A leucine stands out from a helix near the N terminus of the tail attachment protein, a greasy side chain in a stretch crowded with aspartate and glutamate. This protein is our target, and the site around that leucine mixes hydrophobic surface with negative charge.

Target sequence: MVDFAEIADLIADTVADEGLGETVVLTTVTAGTYDPATGLTTPSTTTASVQATIEEYEGAELIAGLGAAGDKKVSIPAAQLSAAPKPTDKVTVATIVYAVVSVRTERAGGVDLLYVLQCRKA

Starting minibinder, 68 residues: QNFFDANLSPEEQKELLRYLIAPFVLRPYRSFDRRRRGASAEDRAAARRRYDEKIDEFEERAQRIIDA

Predicted complex (target, then binder):
Amino acid sequence: MVDFAEIADLIADTVADEGLGETVVLTTVTAGTYDPATGLTTPSTTTASVQATIEEYEGAELIAGLGAAGDKKVSIPAAQLSAAPKPTDKVTVATIVYAVVSVRTERAGGVDLLYVLQCRKA
Amino acid sequence: QNFFDANLSPEEQKELLRYLIAPFVLRPYRSFDRRRRGASAEDRAAARRRYDEKIDEFEERAQRIIDA
């Protein structure tokens, strides 16, 4: 049986090599922790710089309603992250911030291999 | 979705793995010509050779994992 954890690592390594991927920043918002010194709960953000591939949605996909013109399809090898991205996250590519419209997970053998994000300018 | 049901043969698993990675393998090649129109023919050829080397390396490593 295929070792899918090794496949996930291979996918991440391949995208990270120069010429196949681009650096993007995934920004996630998490619920804050109560601070007794201030009496406030402040949501926190975390960022992760990851290698990803970026594609445009093709005409057939646009006609089918799978994406809108100008959306980006951002594919993130899952081994780089501890959790799947969510639609509340943001993706930054070369200083441009995109909202995450949807996330699709490619999974095999109980292992996440790839997250495919539909991204739209904010 | 689980592409690798226990009923798939090793050859079918290899074909599905190649399909799963197609966005990584094909995107930089297809997009390269459009994004790098100002690049010299020499630069484009060098980038293409590097891309082909990385694809070959990926296929060799994937084969070893599948065969183990």

None of these binders has been made or tested, and their structures and binding effects are all predictions.

The leucine is target L10. In the starting design, binder helix 3 covers it with F58, R61 and I65, while helix 2 sets F24 against target I11, V15, T53 and L114. Each variant is built on, and compared with, the best design so far, called the parent. Substitutions are always in the binder, and target residues are labelled as such.

## Variant 1: I65Q

I65, near the end of helix 3, lies against target E6, I7 and L10. With glutamine here, the design is a poorer predicted binder. No reliable pose emerges, so the new contacts are unknown. A polar amide is probably a poor partner for the target's isoleucine and leucine.

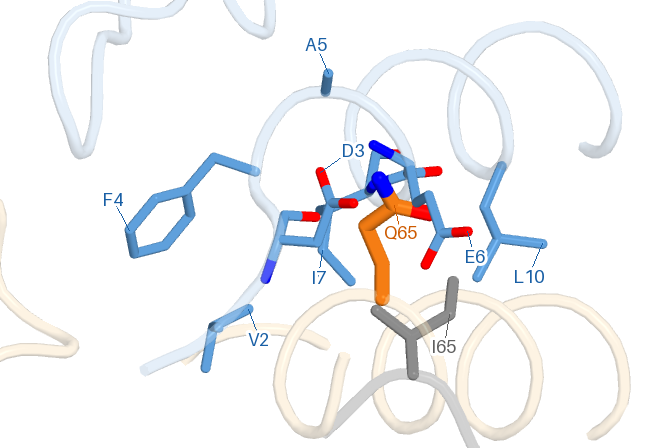
I65Q, with the old side chain in gray, the new one in orange and target residues, including E6, I7 and L10, in blue. The close-ups each come from a single predicted structure, whose polar contacts are dashed; the discussion ignores those that don't recur across predictions.

## Variant 2: L20F

Binder L20, on helix 2, rests against target E106. Phenylalanine leaves the ranking about the same, and the parent stays. The pose shifts: F20 finds no lasting partner, while binder Y29 meets target E18. The lost and gained contacts may roughly cancel.

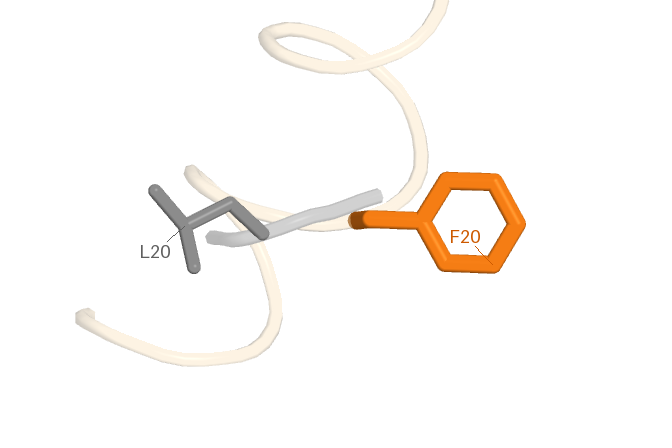
L20F, with no target residue near enough to draw.

## Variant 3: Y51I+K54E

On helix 3, Y51 touches target L20 and K54 forms a salt bridge with target D17. The predicted effect of replacing both is negative, and the binder's placement is uncertain. Glutamate would face an aspartate of like charge, and isoleucine has less reach than tyrosine. Either could be responsible.

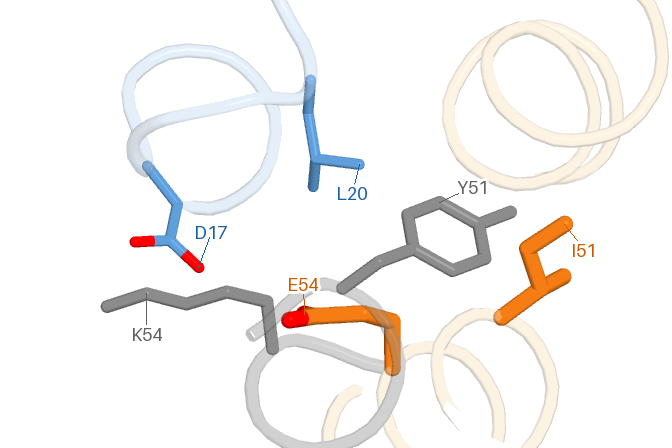
Y51I+K54E beside target D17 and L20.

## Variant 4: R61Y+A62L

R61 leans on target L10, which its helix 3 neighbour A62 only grazes. This variant ranks lower than the parent and has no dependable pose. Two bulky side chains may crowd the target helix, though this comparison cannot separate their effects.

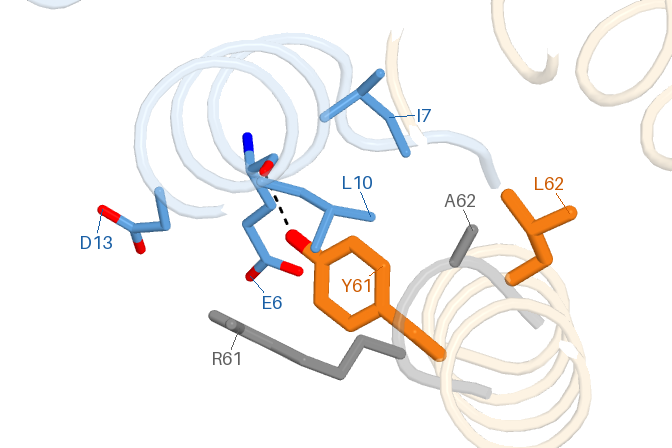
R61Y+A62L with target E6, I7, L10 and D13.

## Variant 5: F3I+I65F

F3, in helix 1, has no consistent target contact, whereas I65 covers target E6, I7 and L10. The pair comes out behind in the prediction, without a well-defined complex. Both a polar and an aromatic replacement of I65 have now accompanied a loss. That suggests a preference for a compact aliphatic side chain, although F3I may contribute here.

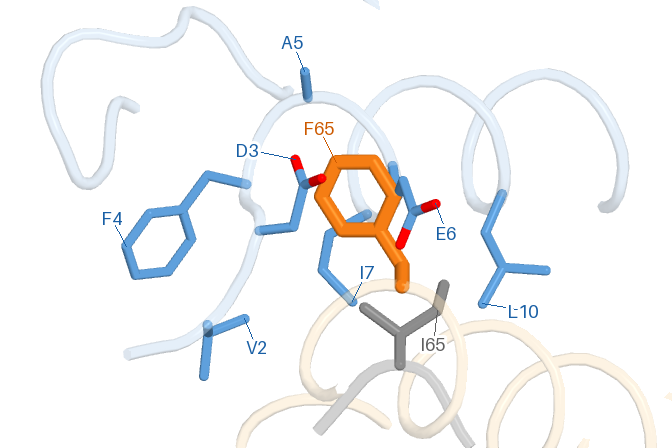
I65F near target E6, I7 and L10.

## Variant 6: L17F+F58M

L17 on helix 2 touches target I7, and F58 on helix 3 spans target L10, I11 and T14. The variant is a poorer predicted binder, and its contacts cannot be assigned. Phenylalanine may be too large at position 17, or flexible methionine may cover the target helix less well than a flat ring.

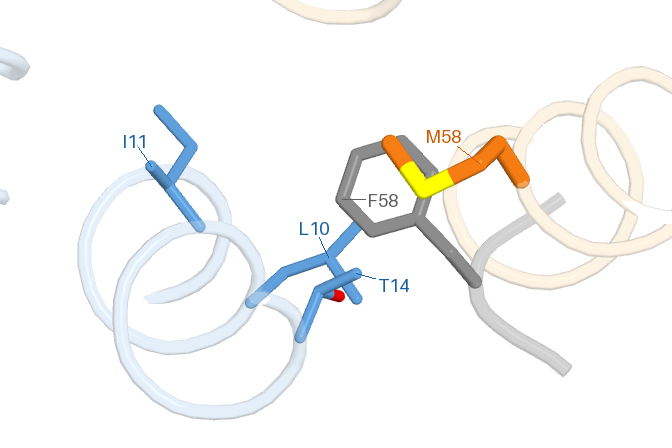
F58M against target L10, I11 and T14.

## Variant 7: Q1S

Q1, at the binder's N terminus, holds no steady contact with the target. With serine the prediction is essentially unchanged, and the parent is kept. S1 finds no partner either, which probably explains the indifference.

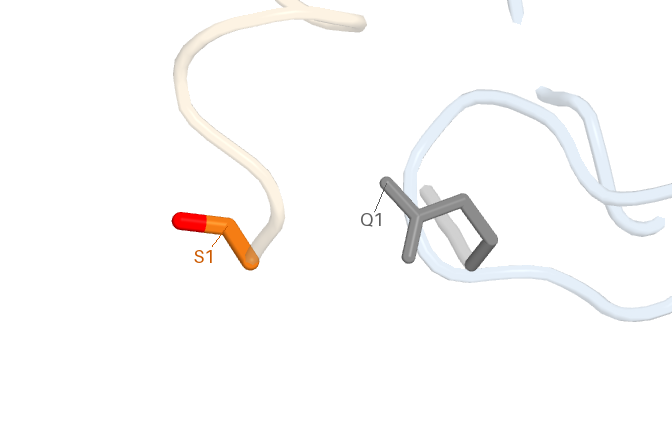
Q1S, with no target residue within drawing range.

## Variant 8: F24L+R61W

F24 sits among target I11, V15, T53 and L114, linking the target's helix and strands, while R61 lies on target L10. Together the substitutions rank lower, leaving no trustworthy pose. Leucine may underfill the space of the F24 ring, and tryptophan may be too bulky at position 61.

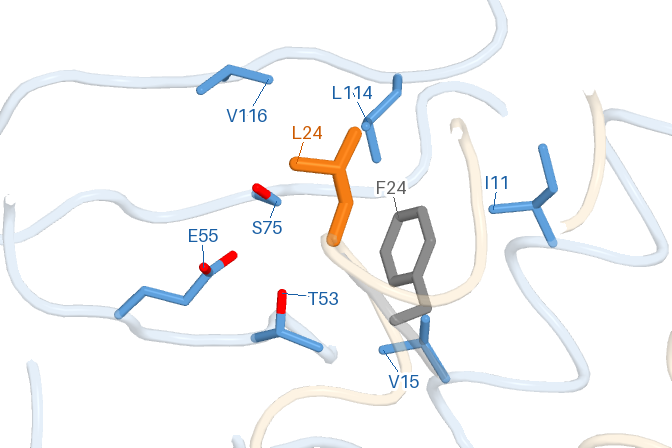
F24L among target I11, V15, T53 and L114.

## Variant 9: L20F+P28Y

Both positions are on helix 2, where L20 touches target E106 and P28 has no stable partner. The predicted effect is negative, and the binding mode is unresolved. Since L20F alone is neutral, suspicion falls on the tyrosine, which may be too large for position 28, at least alongside F20.

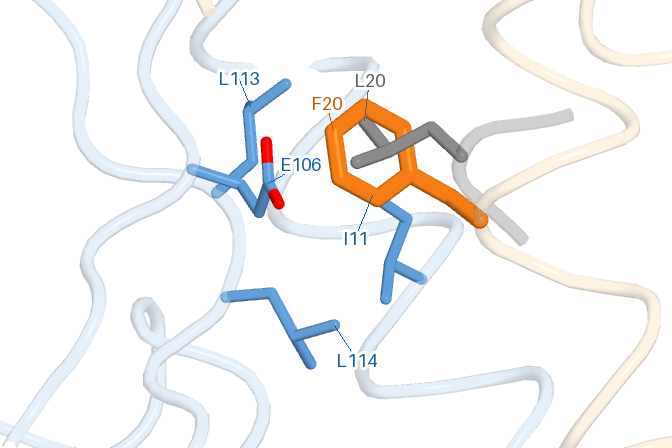
L20F with target I11, E106, L113 and L114.

## Variant 10: R61Y

R61, which rests on target L10, now changes alone. The variant comes out behind in the prediction and cannot be placed with confidence. R61Y is thus unfavorable even without A62L. Every aromatic tried here has accompanied a loss, perhaps because arginine offers both a flexible stem for the leucine and a positive tip for the acidic surroundings.

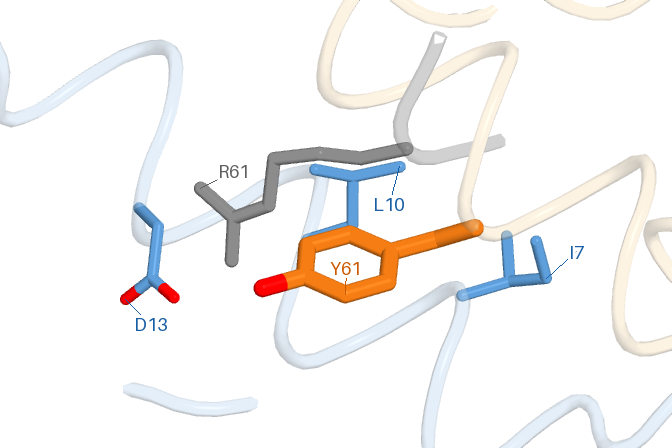
R61Y beside target I7, L10 and D13.

## Variant 11: P28L

P28 lies within helix 2 and makes no persistent target contact. With leucine, the design is a far better predicted binder and becomes the parent.

L28 itself only brushes target T14 and T53, but the pose shifts. Binder R27 gains a salt bridge to target E106, and binder S31 settles on target T53. There are apparent costs too: binder R30 approaches the like charge of target K73, and binder F4 leaves target F4.

Proline lacks the backbone NH needed for a helical hydrogen bond and often bends a helix. Leucine probably lets helix 2 sit differently, without the bulk of the tyrosine tried earlier. Notice that a substitution can matter mainly through the contacts its neighbours make.

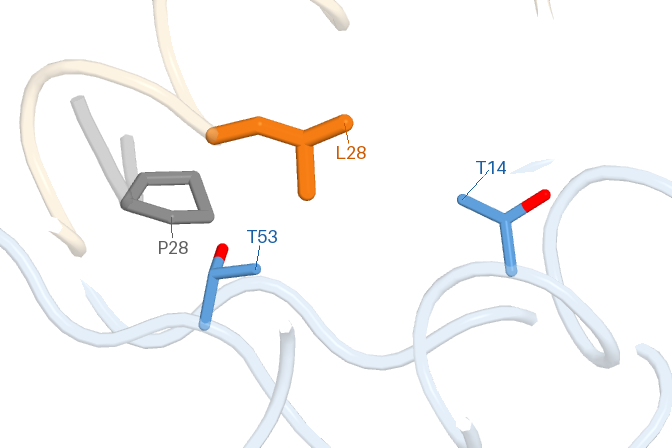
P28L next to target T14 and T53.

## Variant 12: Q1S+D5T

In the new parent, Q1 grazes target R104, and D5 in helix 1 has no regular target partner. The variant ranks far lower, with no reliable pose. The parent's contacts do not explain so large a drop. Q1S was neutral earlier, so D5T may be disturbing the binder's own structure, but it is not tested alone.

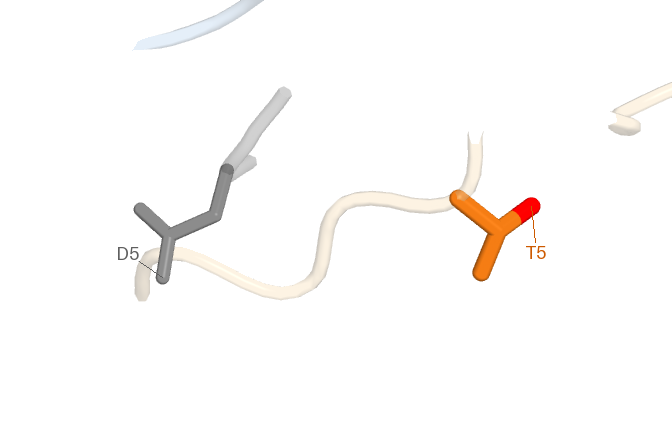
D5T, with no target residue close enough to show.

## Variant 13: R34Y

R34, on helix 2, forms a salt bridge with target E22, hydrogen-bonds to the backbone of target I54, and lies along target I54, E55 and E56. The predicted effect of tyrosine is strongly negative. Y34 keeps none of these contacts, and a new one between binder F24 and target L114 does not compensate. This acidic patch appears to need arginine's charge, reach and hydrogen-bond donors.

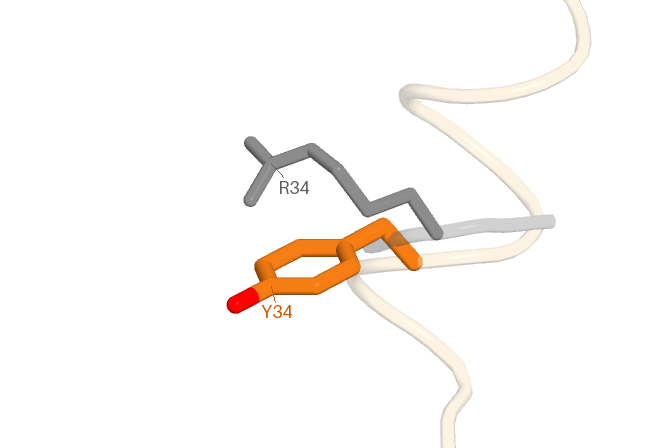
R34Y, with no target residue near enough to appear.

## Variant 14: F24Y+L28P

F24 now contacts target I11 and V15, while L28 lightly touches target T14 and T53. This variant comes out far behind in the prediction.

The pose moves, placing Y24 on target L114 and P28 on target L20 and T53. Binder I21 and V25 gain contacts, but R27 loses its salt bridge to target E106 and R30 leaves target E55. Restoring proline plausibly undoes the earlier gain, though the tyrosine hydroxyl may also be costly in a hydrophobic spot. New contacts alone do not make a better design.

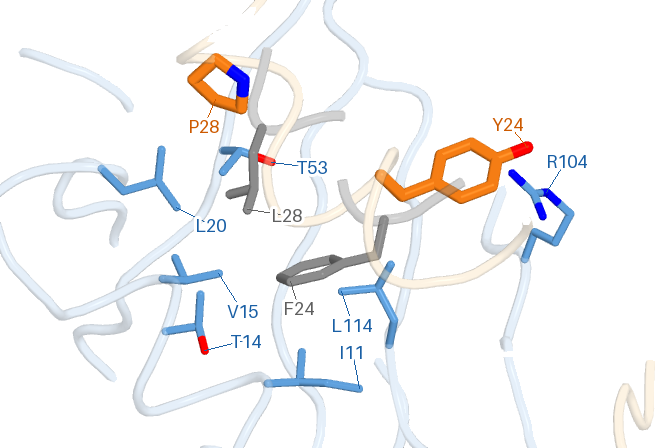
F24Y+L28P among target I11, T14, V15, L20, T53 and L114.

## Variant 15: Q1S+E53P

Q1 skims target R104, and E53 in helix 3 has no sustained contact with the target. The result is a far poorer predicted binder whose position is undetermined. Proline is the likelier cause, since it could distort the helix that presents K54, F58, R61 and I65.

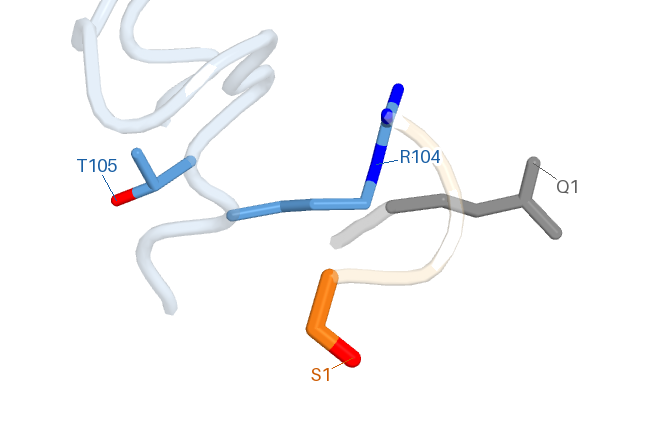
Q1S near target R104 and T105.

## Variant 16: S31A+E57R

S31 on helix 2 touches target T53, while E57 on helix 3 has no steady partner. The variant ranks about level with the parent and is not carried forward.

A31 keeps the contact with target T53, and R57 forms a salt bridge with target E18. Binder L17 and L28 also add hydrophobic contacts. However, R34 and R35 lose hydrogen bonds to the target backbone, and R34 nears the positive charge of target K72. Gains and losses may offset one another.

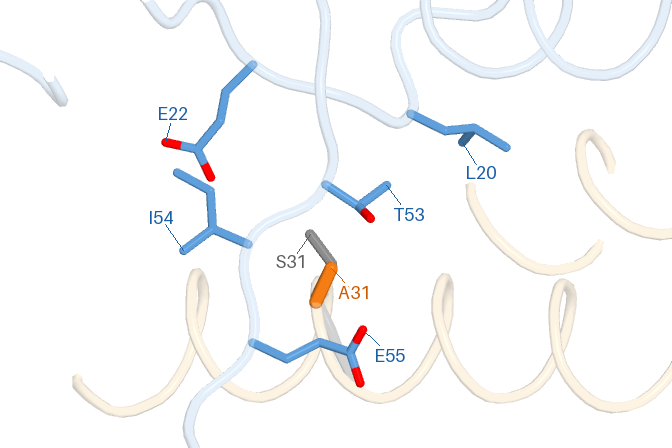
S31A with target E22, T53, I54 and E55.

## Variant 17: Q1S+L17A

Q1 has only a glancing contact with target R104, and L17 lies against target F4 and I7. The pair ranks higher and becomes the parent, with P28L retained.

S1 has no lasting contact, and A17 touches only target F4. Nearby, binder Q13 gains contact with target M1 and a hydrogen bond to the backbone of target V2, while binder L16 reaches target A108. Binder R35 loses its hydrogen bond to the backbone of target G19.

A small, helix-friendly alanine may let this end of helix 2 draw closer, which also fits the loss seen with L17F+F58M. L17A is the likelier contributor, but no variant isolates it.

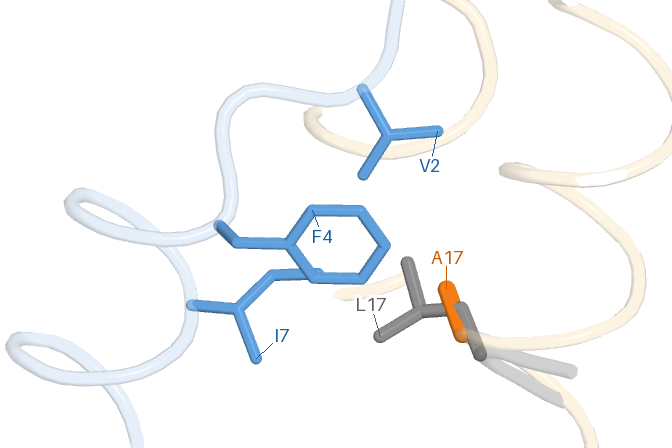
L17A beside target V2, F4 and I7.

## Variant 18: S31A

S31 still rests on target T53. Alanine makes no appreciable difference to the prediction, so the parent stays. A31 preserves that contact, suggesting that the hydroxyl is dispensable. Binder N2 and R35 gain hydrogen bonds to the target backbone and R61 pairs with target D13, yet these additions bring no evident benefit.

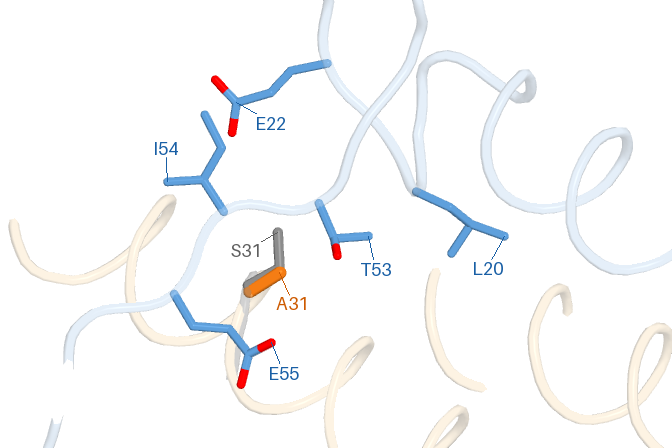
S31A near target L20, E22 and T53.

## Variant 19: R35Y+A62Q

R35 on helix 2 lies against target E22 and forms a salt bridge with it, while A62 just reaches target L10. The variant ranks far lower and yields no convincing pose. Tyrosine removes a charge partner for the glutamate, and glutamine may crowd position 62, as leucine may have done earlier. Their shares of the loss are unknown.

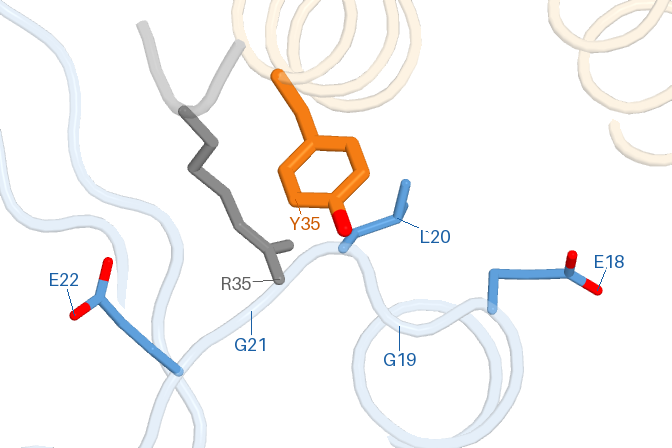
R35Y with target E18, G19, L20, G21 and E22.

## What this target wants

The best design is variant 17, which carries Q1S+L17A+P28L. It is a far better predicted binder than the starting design, and its interface is modelled with confidence.

Final sequence: SNFFDANLSPEEQKELARYLIAPFVLRLYRSFDRRRRGASAEDRAAARRRYDEKIDEFEERAQRIIDA

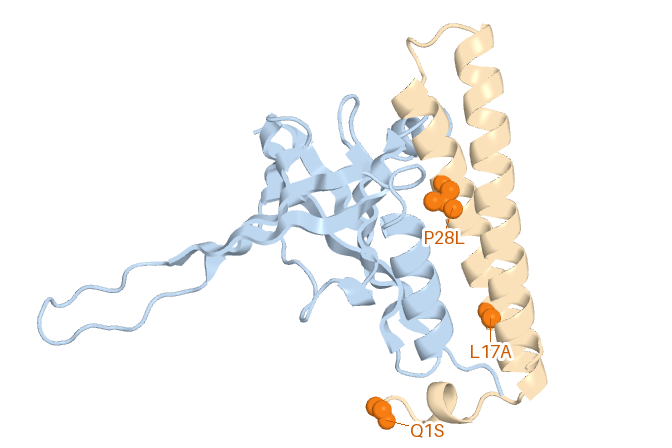
The final complex, with the target in pale blue, the binder in pale orange and the side chains changed by Q1S+L17A+P28L as orange spheres.

The predictions favor a hydrophobic centre fitted to the target helix. Binder F24 and F58 lay their rings across target L10, I11, T14 and V15, while I65 supplies a compact aliphatic side chain beside target I7. Position 61 does better with arginine than with an aromatic ring.

Around that centre, they favor positive side chains facing the target's acids. R27 pairs with target E55 and E106, R30 with target E55, R34 and R35 with target E22, R37 with target E56, and K54 with target D17. The evidence is clearest for R34, the only one of these changed alone.

Along helix 2, they favor leucine over proline at position 28 and probably a small residue at 17, while either serine or alanine serves at 31. They argue against proline within the interface helices, glutamine at 65 and aromatic replacements for the interface arginines. Less certainly, because the evidence comes from paired substitutions, they also discourage added bulk at 17 or 62 and a negative charge at 54.